# Varying an antibody Fv against a phosphopantetheine binding protein

The target is a phosphopantetheine binding protein from the Terrabacteria group.

Target sequence: MRDQTVVDVVFEEWRSALGAEHPAEDDDFFAAGGDSQLALQMVSRIERRLDIRFPLEVLFIEGTLGSVLNACEERVSA

Starting Fv, numbered sequentially along each chain: VH: EVQLEQSGAELMKPGASVKISCKATGYTSTNSPTEWIKQRPGHSLEWIGEILHKDGVAYYNEKVKGKVTFTADASSNTAYMQLSSLTSEDSAVYYCARYHNLQEYWGQGTTLTVSS VL: DIELTQSPATLSVTPGDSVSLSCRASQSVHILVHWYQQKSHESPRLLIKYASQLMSGIPSRFSGSGSGTDFTLSINSVETEDFGVYFCQQSFLLPRTFGGGTKLDIK

Modelled complex:
């Protein structure tokens, strides 16, 4: 069961960064046209909105929207 | 005021165990991970590992496997690191670090001295 | 483990000089390098994350650059409060590792 605040923030920032209208959890950030600069910008916005330190390496190693959601959920306030 | 308060200096004999604490005060979150870092005199910083407080998952540097155990207590917003089977190689300053509000906070350090 | 090699080991400068500190990784870490400052008898302080992102409250005379294996911390016009030891850290692969440090001394 996903945290709705995390879902709302991450989906919004993912859509904004990539121009994707209907992102799916298996979508890969770099395959969808992302690059290191877009990754850094998107993650910085997520960090501010969720008040977390996001492990940017997740994008370079796993790269999926689902992996971003998981990493955020592990770190947000209860 | 946001800060991490570590337990005080420890003087231990070889073979003993010690538990170092890192209490977060002024934090609005209990789930932010805690990292632990070792620094021996005249040496660089060494990453020991981290604990993800939400699910208790810990990641350890392989070099400390079997020596170090991390725990966390959500009710007191405190992380713990236990070191077992102490040797003189464990003599160091130990730091904890956590993120809050887009900043990284470090504890003041806990000096551990292991001498026979 | 990913090794980080910092050079020089010690750098002696006069306040007002501009300096660059090098950090080289044994393999690509993309932009996942961070820079810390440690003054005598103090805890480390995060200056720059992800190669180039200056942390809030850090003076703008500090900057970082690099990607892949070669990273640089630059200080434009060193001030007396900047003396201390500087460490780079990679967070790409576990275990996270630190460089050996560069000591910035007054000449």
């Amino acid at each position: 069961m996903r945290d709705q605040t995390v879902v709302d923030v991450v989906f919004e920032e993912w859509r904004s960064a990539l121009g994707a209208e209907h992102p799916a959890e298996d979508d890969d950030f770099f395959a969808a046209g992302g690059d290191s600069q877009l990754a850094l910008q998107m993650v910085s916005r997520i960090e501010r909105r969720l008040d977390i330190r996001f492990p940017l390496e997740v994008l370079f190693i796993e790269g999926t929207l689902g992996s971003v959601l998981n990493a955020c959920e592990e770190r947000v306030s209860a | 005021e946001v800060q991490l308060e570590q337990s005080g200096a420890e003087l231990m004999k070889p073979g003993a165990s010690v538990k170092i604490s890192c209490k977060a005060t002024g934090y609005t979150s209990t789930n932010s991970p805690t990292e632990w870092i070792k620094q021996r005199p005249g040496h660089s910083l060494e990453w020991i590992g981290e604990i993800l407080h939400k699910d208790g998952v810990a990641y350890y540097n392989e070099k400390v496997k079997g020596k170090v155990t991390f725990t966390a207590d959500a009710s007191s917003n405190t992380a713990y690191m236990q070191l077992s089977s102490l040797t003189s190689e464990d003599s160091a300053v130990y730091y904890c670090a956590r993120y809050h509000n887009l900043q990284e906070y470090w504890g003041q350090g806990t000096t551990l001295t292991v001498s026979s | 483990d990913i090794e980080l090699t910092q050079s020089p080991a010690t750098l002696s400068v006069t306040p007002g000089d501009s300096v660059s500190l090098s950090c080289r990784a044994s393999q690509s870490v993309h932009i996942l390098v961070h820079w810390y400052q440690q003054k005598s008898h103090e805890s480390p302080r995060l200056l720059i994350k992800y190669a180039s992102q200056l942390m809030s409250g850090i003076p703008s005379r500090f900057s970082g650059s690099g990607s892949g294996t070669d990273f640089t911390l630059s200080i434009n016009s060193v001030e007396t409060e900047d003396f201390g030891v500087y460490f780079c850290q990679q967070s790409f692969l576990l275990p996270r590792t630190f460089g050996g440090g560069t000591k910035l001394d007054i000449k």

All structures and binding outcomes here are computed predictions, and none has been measured.

## 1. VH position 54

Changing K to H at position 54, in CDR-H2, gives a better predicted binder. Lysine hydrogen-bonds to the backbone of target E73 and rests against E74, whereas histidine lies against target S77.

VH S29 gains a hydrogen bond to target D51, VH N31 trades its bond to the target backbone at V76 for bonds at L50 and D51, and VL Y50 loses one at target F54. The benefit may come from this resettling of CDR-H1. H54 joins the baseline.

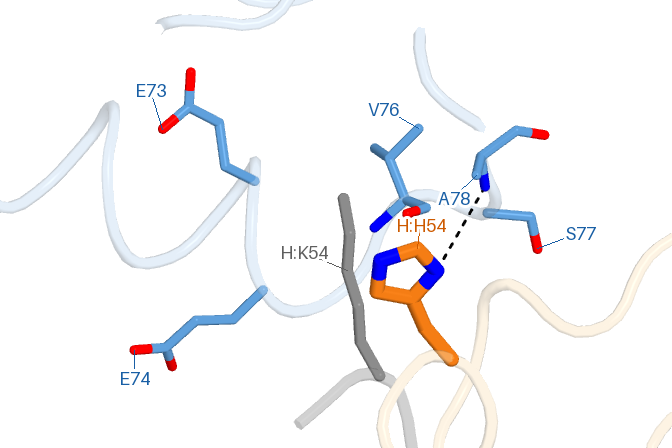
VH K to H at position 54, with the old side chain gray, the new one orange, and target E73, E74 and S77 among the residues in blue. In every panel, a dashed line is a polar contact in that particular model; the discussion ignores those that don't recur across predictions.

## 2. VL position 96

R to Y at position 96, in CDR-L3, is a predicted loss. Arginine forms a salt bridge with target E57, although it also sits near the positive target R53. Tyrosine cannot be placed reliably, so its contacts are unknown. The salt bridge probably outweighs the repulsion, and R96 stays.

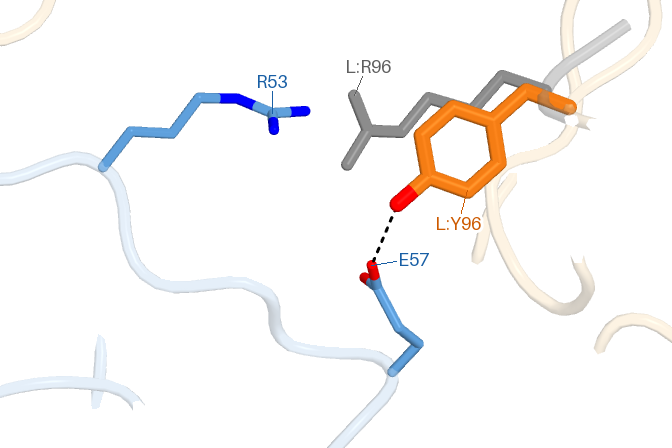
VL R to Y at position 96, with target R53 and E57.

## 3. VH position 59

Y to F at position 59, in CDR-H2, leaves predicted binding about the same. Neither ring keeps a consistent contact with the target, so the hydroxyl seems to add little in this baseline. Y59 is retained.

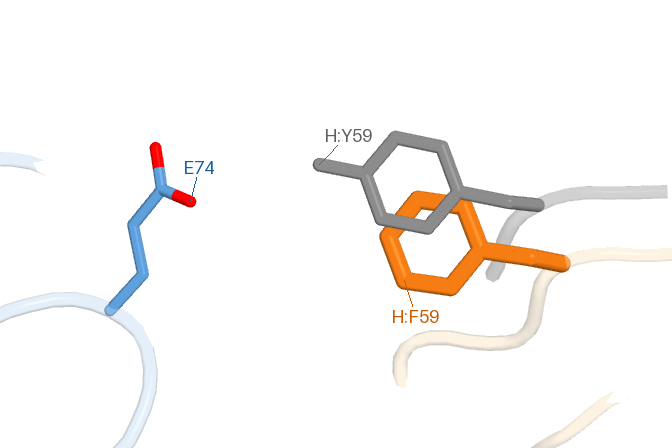
VH Y to F at position 59, with target E74.

## 4. VH position 31

N to E at position 31, in CDR-H1, makes a far poorer predicted binder. Asparagine hydrogen-bonds to the target backbone at L50, D51 and S77 and to the S77 side chain, while touching I52 and V76. Glutamate has no dependable modelled position. It is longer, negative and unable to donate hydrogen bonds, all plausible drawbacks beside target D51. N31 stays.

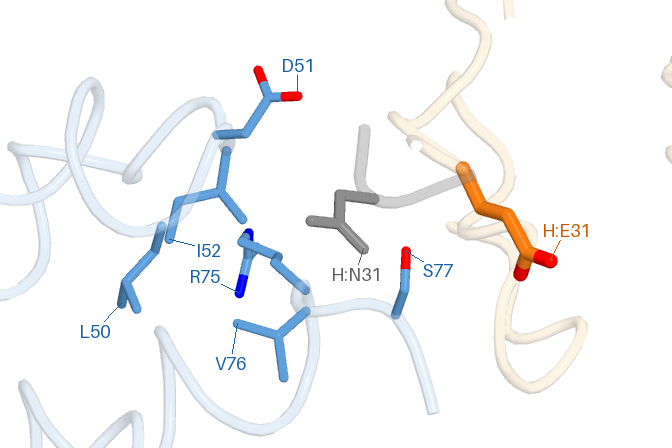
VH N to E at position 31, with target L50, D51, I52, V76 and S77.

## 5. VL position 32

L to G at position 32, in CDR-L1, brings a large predicted loss. Leucine nestles against target L56, E57 and F60, while the glycine variant's placement is uncertain. Removing the side chain probably uncovers this largely hydrophobic patch and may loosen the loop. The baseline keeps L32.

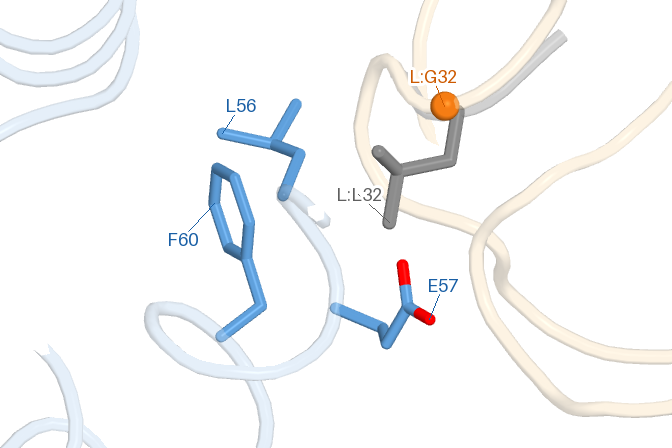
VL L to G at position 32, with target L56, E57 and F60.

## 6. VH position 32 and VL position 92

This variant pairs S to Y at VH position 32 (CDR-H1) with F to L at VL position 92 (CDR-L3), and is a better predicted binder. Serine has no lasting contact, but tyrosine lies along target D51, I52 and R53, hydrogen-bonding to D51 and the I52 backbone. VL L92 keeps phenylalanine's contact with target I61 but gives up F60.

The bond from VH N31 to target L50 disappears, as does the salt bridge from VL K49 to target E47. The added packing may compensate, though this variant cannot apportion credit. Both changes enter the baseline.

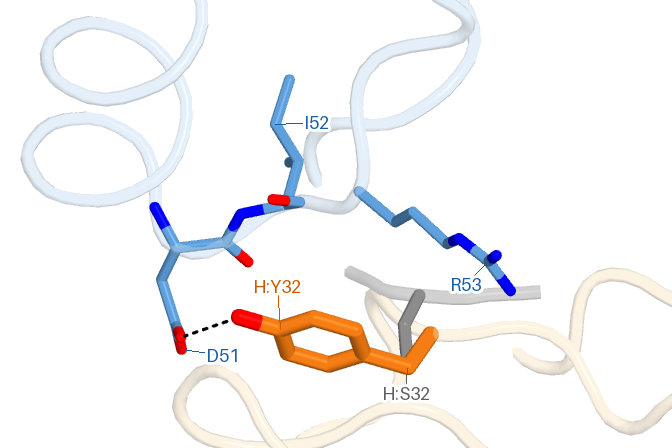
VH S to Y at position 32, with target D51, I52 and R53.

## 7. VL position 31

With I to L at position 31, in CDR-L1, the Fv is a poorer predicted binder. Both isomers touch target S36, L40 and F60, but VL Q53 loses its contact with target L40. Isoleucine's branching may fit this surface better, and it is kept.

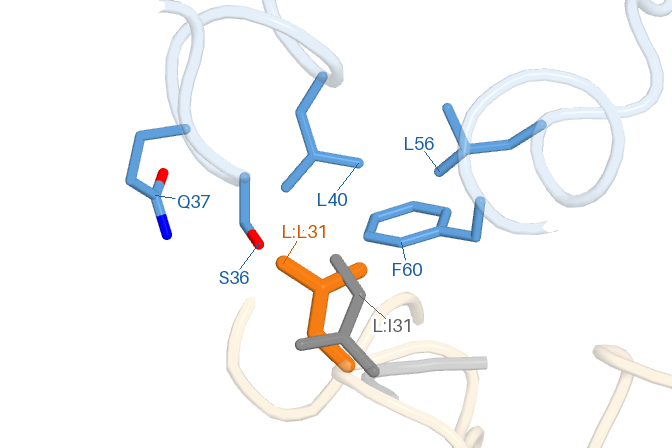
VL I to L at position 31, with target S36, L40 and F60.

## 8. VL position 31

I to W at position 31 produces a large predicted loss. Isoleucine's fit against target S36, L40 and F60 gives way to a tryptophan that cannot be positioned with confidence. Together with the leucine result, this suggests that shape matters beyond hydrophobicity. I31 remains.

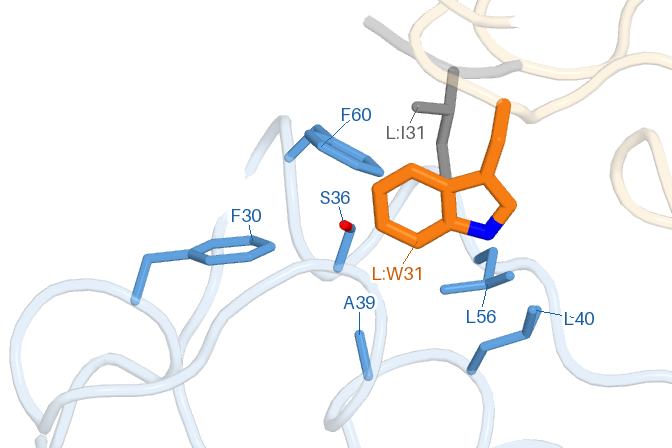
VL I to W at position 31, with target S36, L40, L56 and F60.

## 9. VH position 102 and VL position 92

Combining L to G at VH position 102 (CDR-H3) with L to F at VL position 92 yields a far poorer predicted binder. Neither residue at VH 102 holds a steady target contact. At VL 92, leucine's packing against target I61 becomes a glancing contact with F60, and the Fv shifts on the target.

Glycine might destabilize CDR-H3, but the two effects cannot be separated. Neither change is kept.

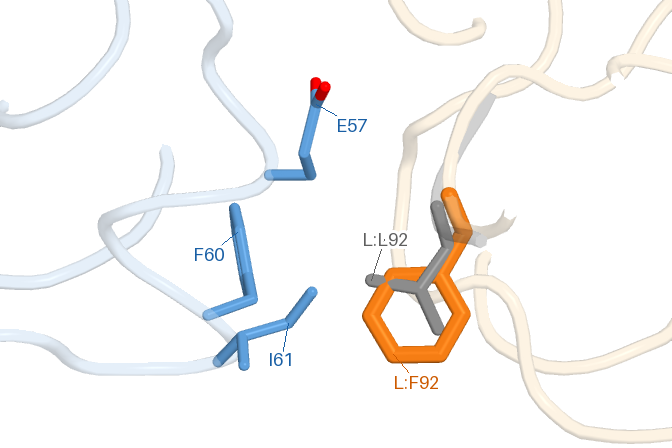
VL L to F at position 92, with target E57, F60 and I61.

## 10. VH position 32

Reverting Y to S at position 32 is a predicted loss. The position's contacts with target D51, I52 and R53 vanish, and VH N31 loses its packing against target I52 and hydrogen bonds to the D51 backbone and S77 side chain.

This isolates one half of variant 6: the larger side chain contributes, probably by covering the target loop and steadying its neighbor. Y32 stays in the baseline.

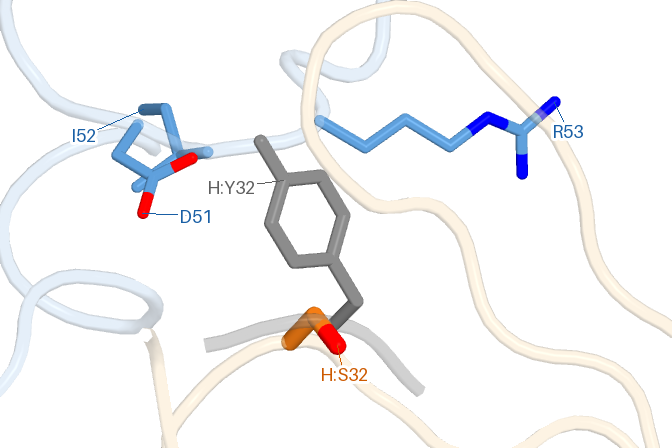
VH Y to S at position 32, with target D51, I52 and R53.

## 11. VH position 57

V to K at position 57, in CDR-H2, delivers a predicted gain. Valine makes no stable contact, whereas the longer, positive lysine forms a salt bridge with target E74. That added pairing is the likely cause, and K57 is carried forward.

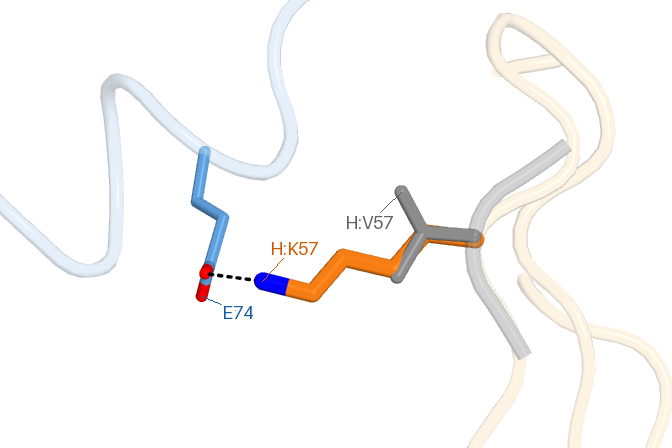
VH V to K at position 57, with target E74.

## 12. VL position 30

After H to Q at position 30, in CDR-L1, predicted binding is essentially unchanged. Both side chains lean on target F60. New contacts from VL L92 to target E57 and from VL L93 to target I61 bring no evident benefit. H30 is retained.

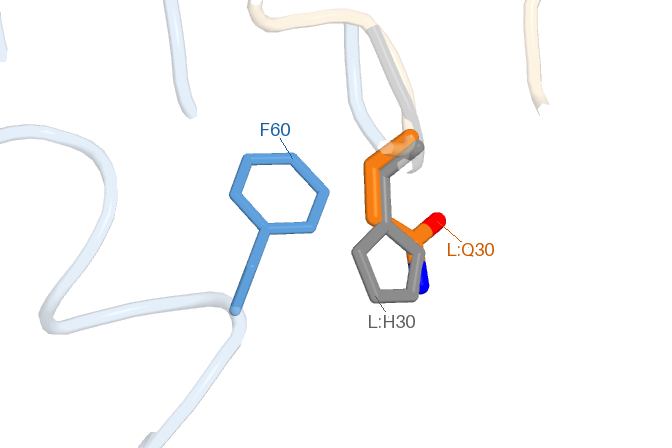
VL H to Q at position 30, with target F60.

## 13. VH position 31

N to D at position 31 gives a poorer predicted binder. Asparagine bonds to target D51 and S77 and touches I52, while aspartate only grazes target A78. VH H54 also loses contact with target R75.

Since aspartate matches asparagine in size, the trouble with both acidic replacements is probably their charge or missing hydrogen-bond donor. N31 stays.

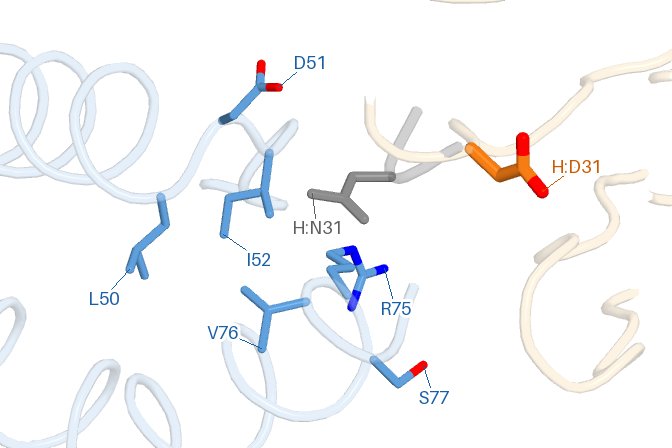
VH N to D at position 31, with target D51, I52 and S77.

## 14. VH position 32

Y to M at position 32 results in a predicted gain. Methionine covers the same target residues, D51, I52 and R53, without tyrosine's hydrogen bond to D51. VH N31 regains its bond to the target L50 backbone, while target R75 gains a salt bridge with VH E50 and packing from VH L52.

Packing thus seems more important here than the hydroxyl, and a flexible side chain may let neighbors settle closer. M32 joins the baseline.

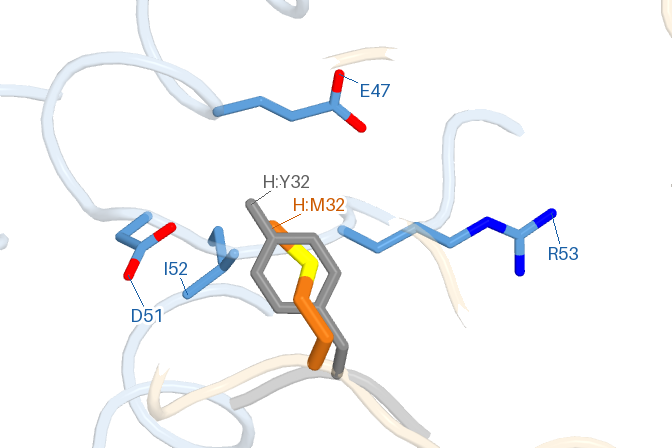
VH Y to M at position 32, with target D51, I52 and R53.

## 15. VH position 52

L to E at position 52, in CDR-H2, is a predicted loss. Leucine rests against target R75, which glutamate scarcely reaches despite its complementary charge. The salt bridge from VH E50 to target R75 goes, and target E74 loses packing from VH K57 and a hydrogen bond from VH Y59. A second acid near VH E50 may disrupt this network. L52 is kept.

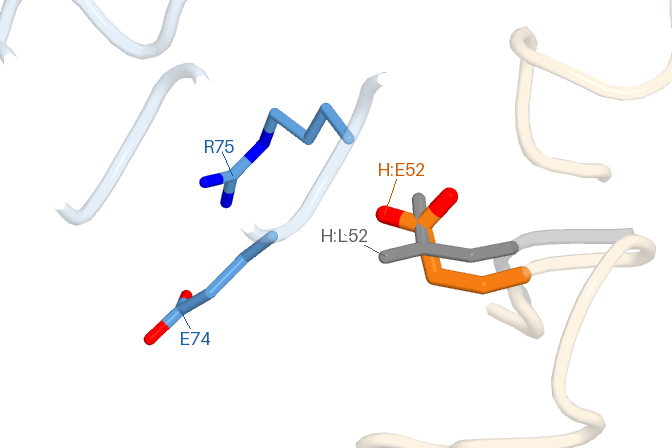
VH L to E at position 52, with target E74 and R75.

## 16. VH position 52

Changing L to Y at position 52 makes a poorer predicted binder. Tyrosine maintains contact with target R75 and adds a hydrogen bond to it, yet the same VH E50, K57 and Y59 interactions are lost. Leucine apparently accommodates that network better than either replacement, and it stays.

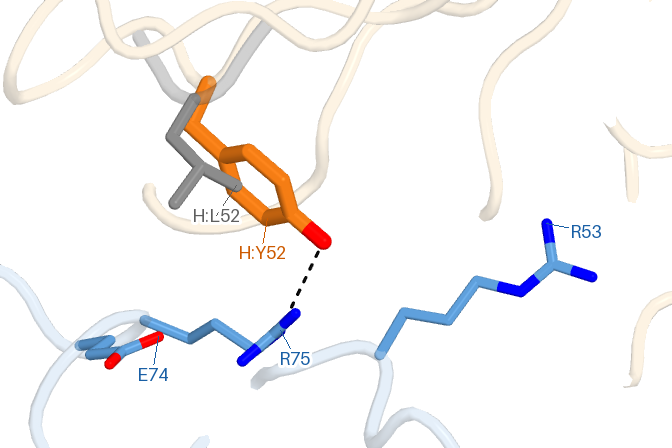
VH L to Y at position 52, with target R53, E74 and R75.

## The final design and what the target favors

Variant 14 is the best overall, a far better predicted binder than the start, with a confidently modelled interface. It carries VH M32, H54 and K57 and VL L92.

Final sequence: VH: EVQLEQSGAELMKPGASVKISCKATGYTSTNMPTEWIKQRPGHSLEWIGEILHHDGKAYYNEKVKGKVTFTADASSNTAYMQLSSLTSEDSAVYYCARYHNLQEYWGQGTTLTVSS VL: DIELTQSPATLSVTPGDSVSLSCRASQSVHILVHWYQQKSHESPRLLIKYASQLMSGIPSRFSGSGSGTDFTLSINSVETEDFGVYFCQQSLLLPRTFGGGTKLDIK

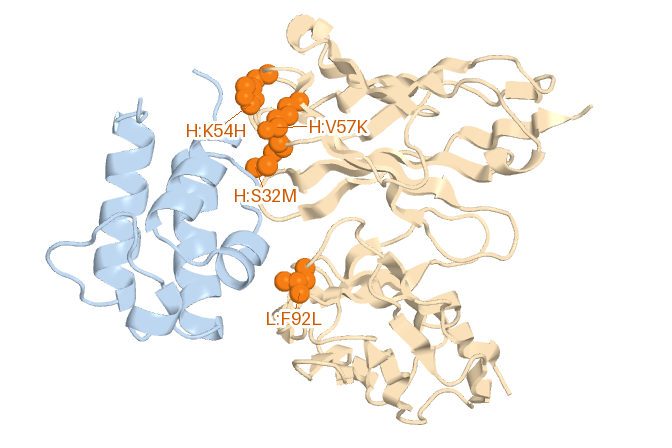
The final complex, with the target pale blue, the binder pale orange and side chains that differ from the start as orange spheres.

Along the target's L50–R53 stretch, the predictions favor a neutral amide at VH 31 for backbone hydrogen bonds and a side chain that packs at VH 32, with methionine ahead of tyrosine and tyrosine ahead of serine. Around target E74, R75 and S77, they favor histidine at VH 54, a positive lysine at VH 57 and leucine at VH 52, which preserves the VH E50 salt bridge.

On the hydrophobic face formed by target L40, L56, F60 and I61, they favor the aliphatic VL I31 and L32, with a positive VL R96 pairing with target E57. VL L92 touches target I61, though its separate contribution is unresolved.

The predictions argue against acids at VH 31, glutamate or tyrosine at VH 52, reshaping or enlarging VL I31, stripping VL 32 to glycine, and removing the charge at VL 96.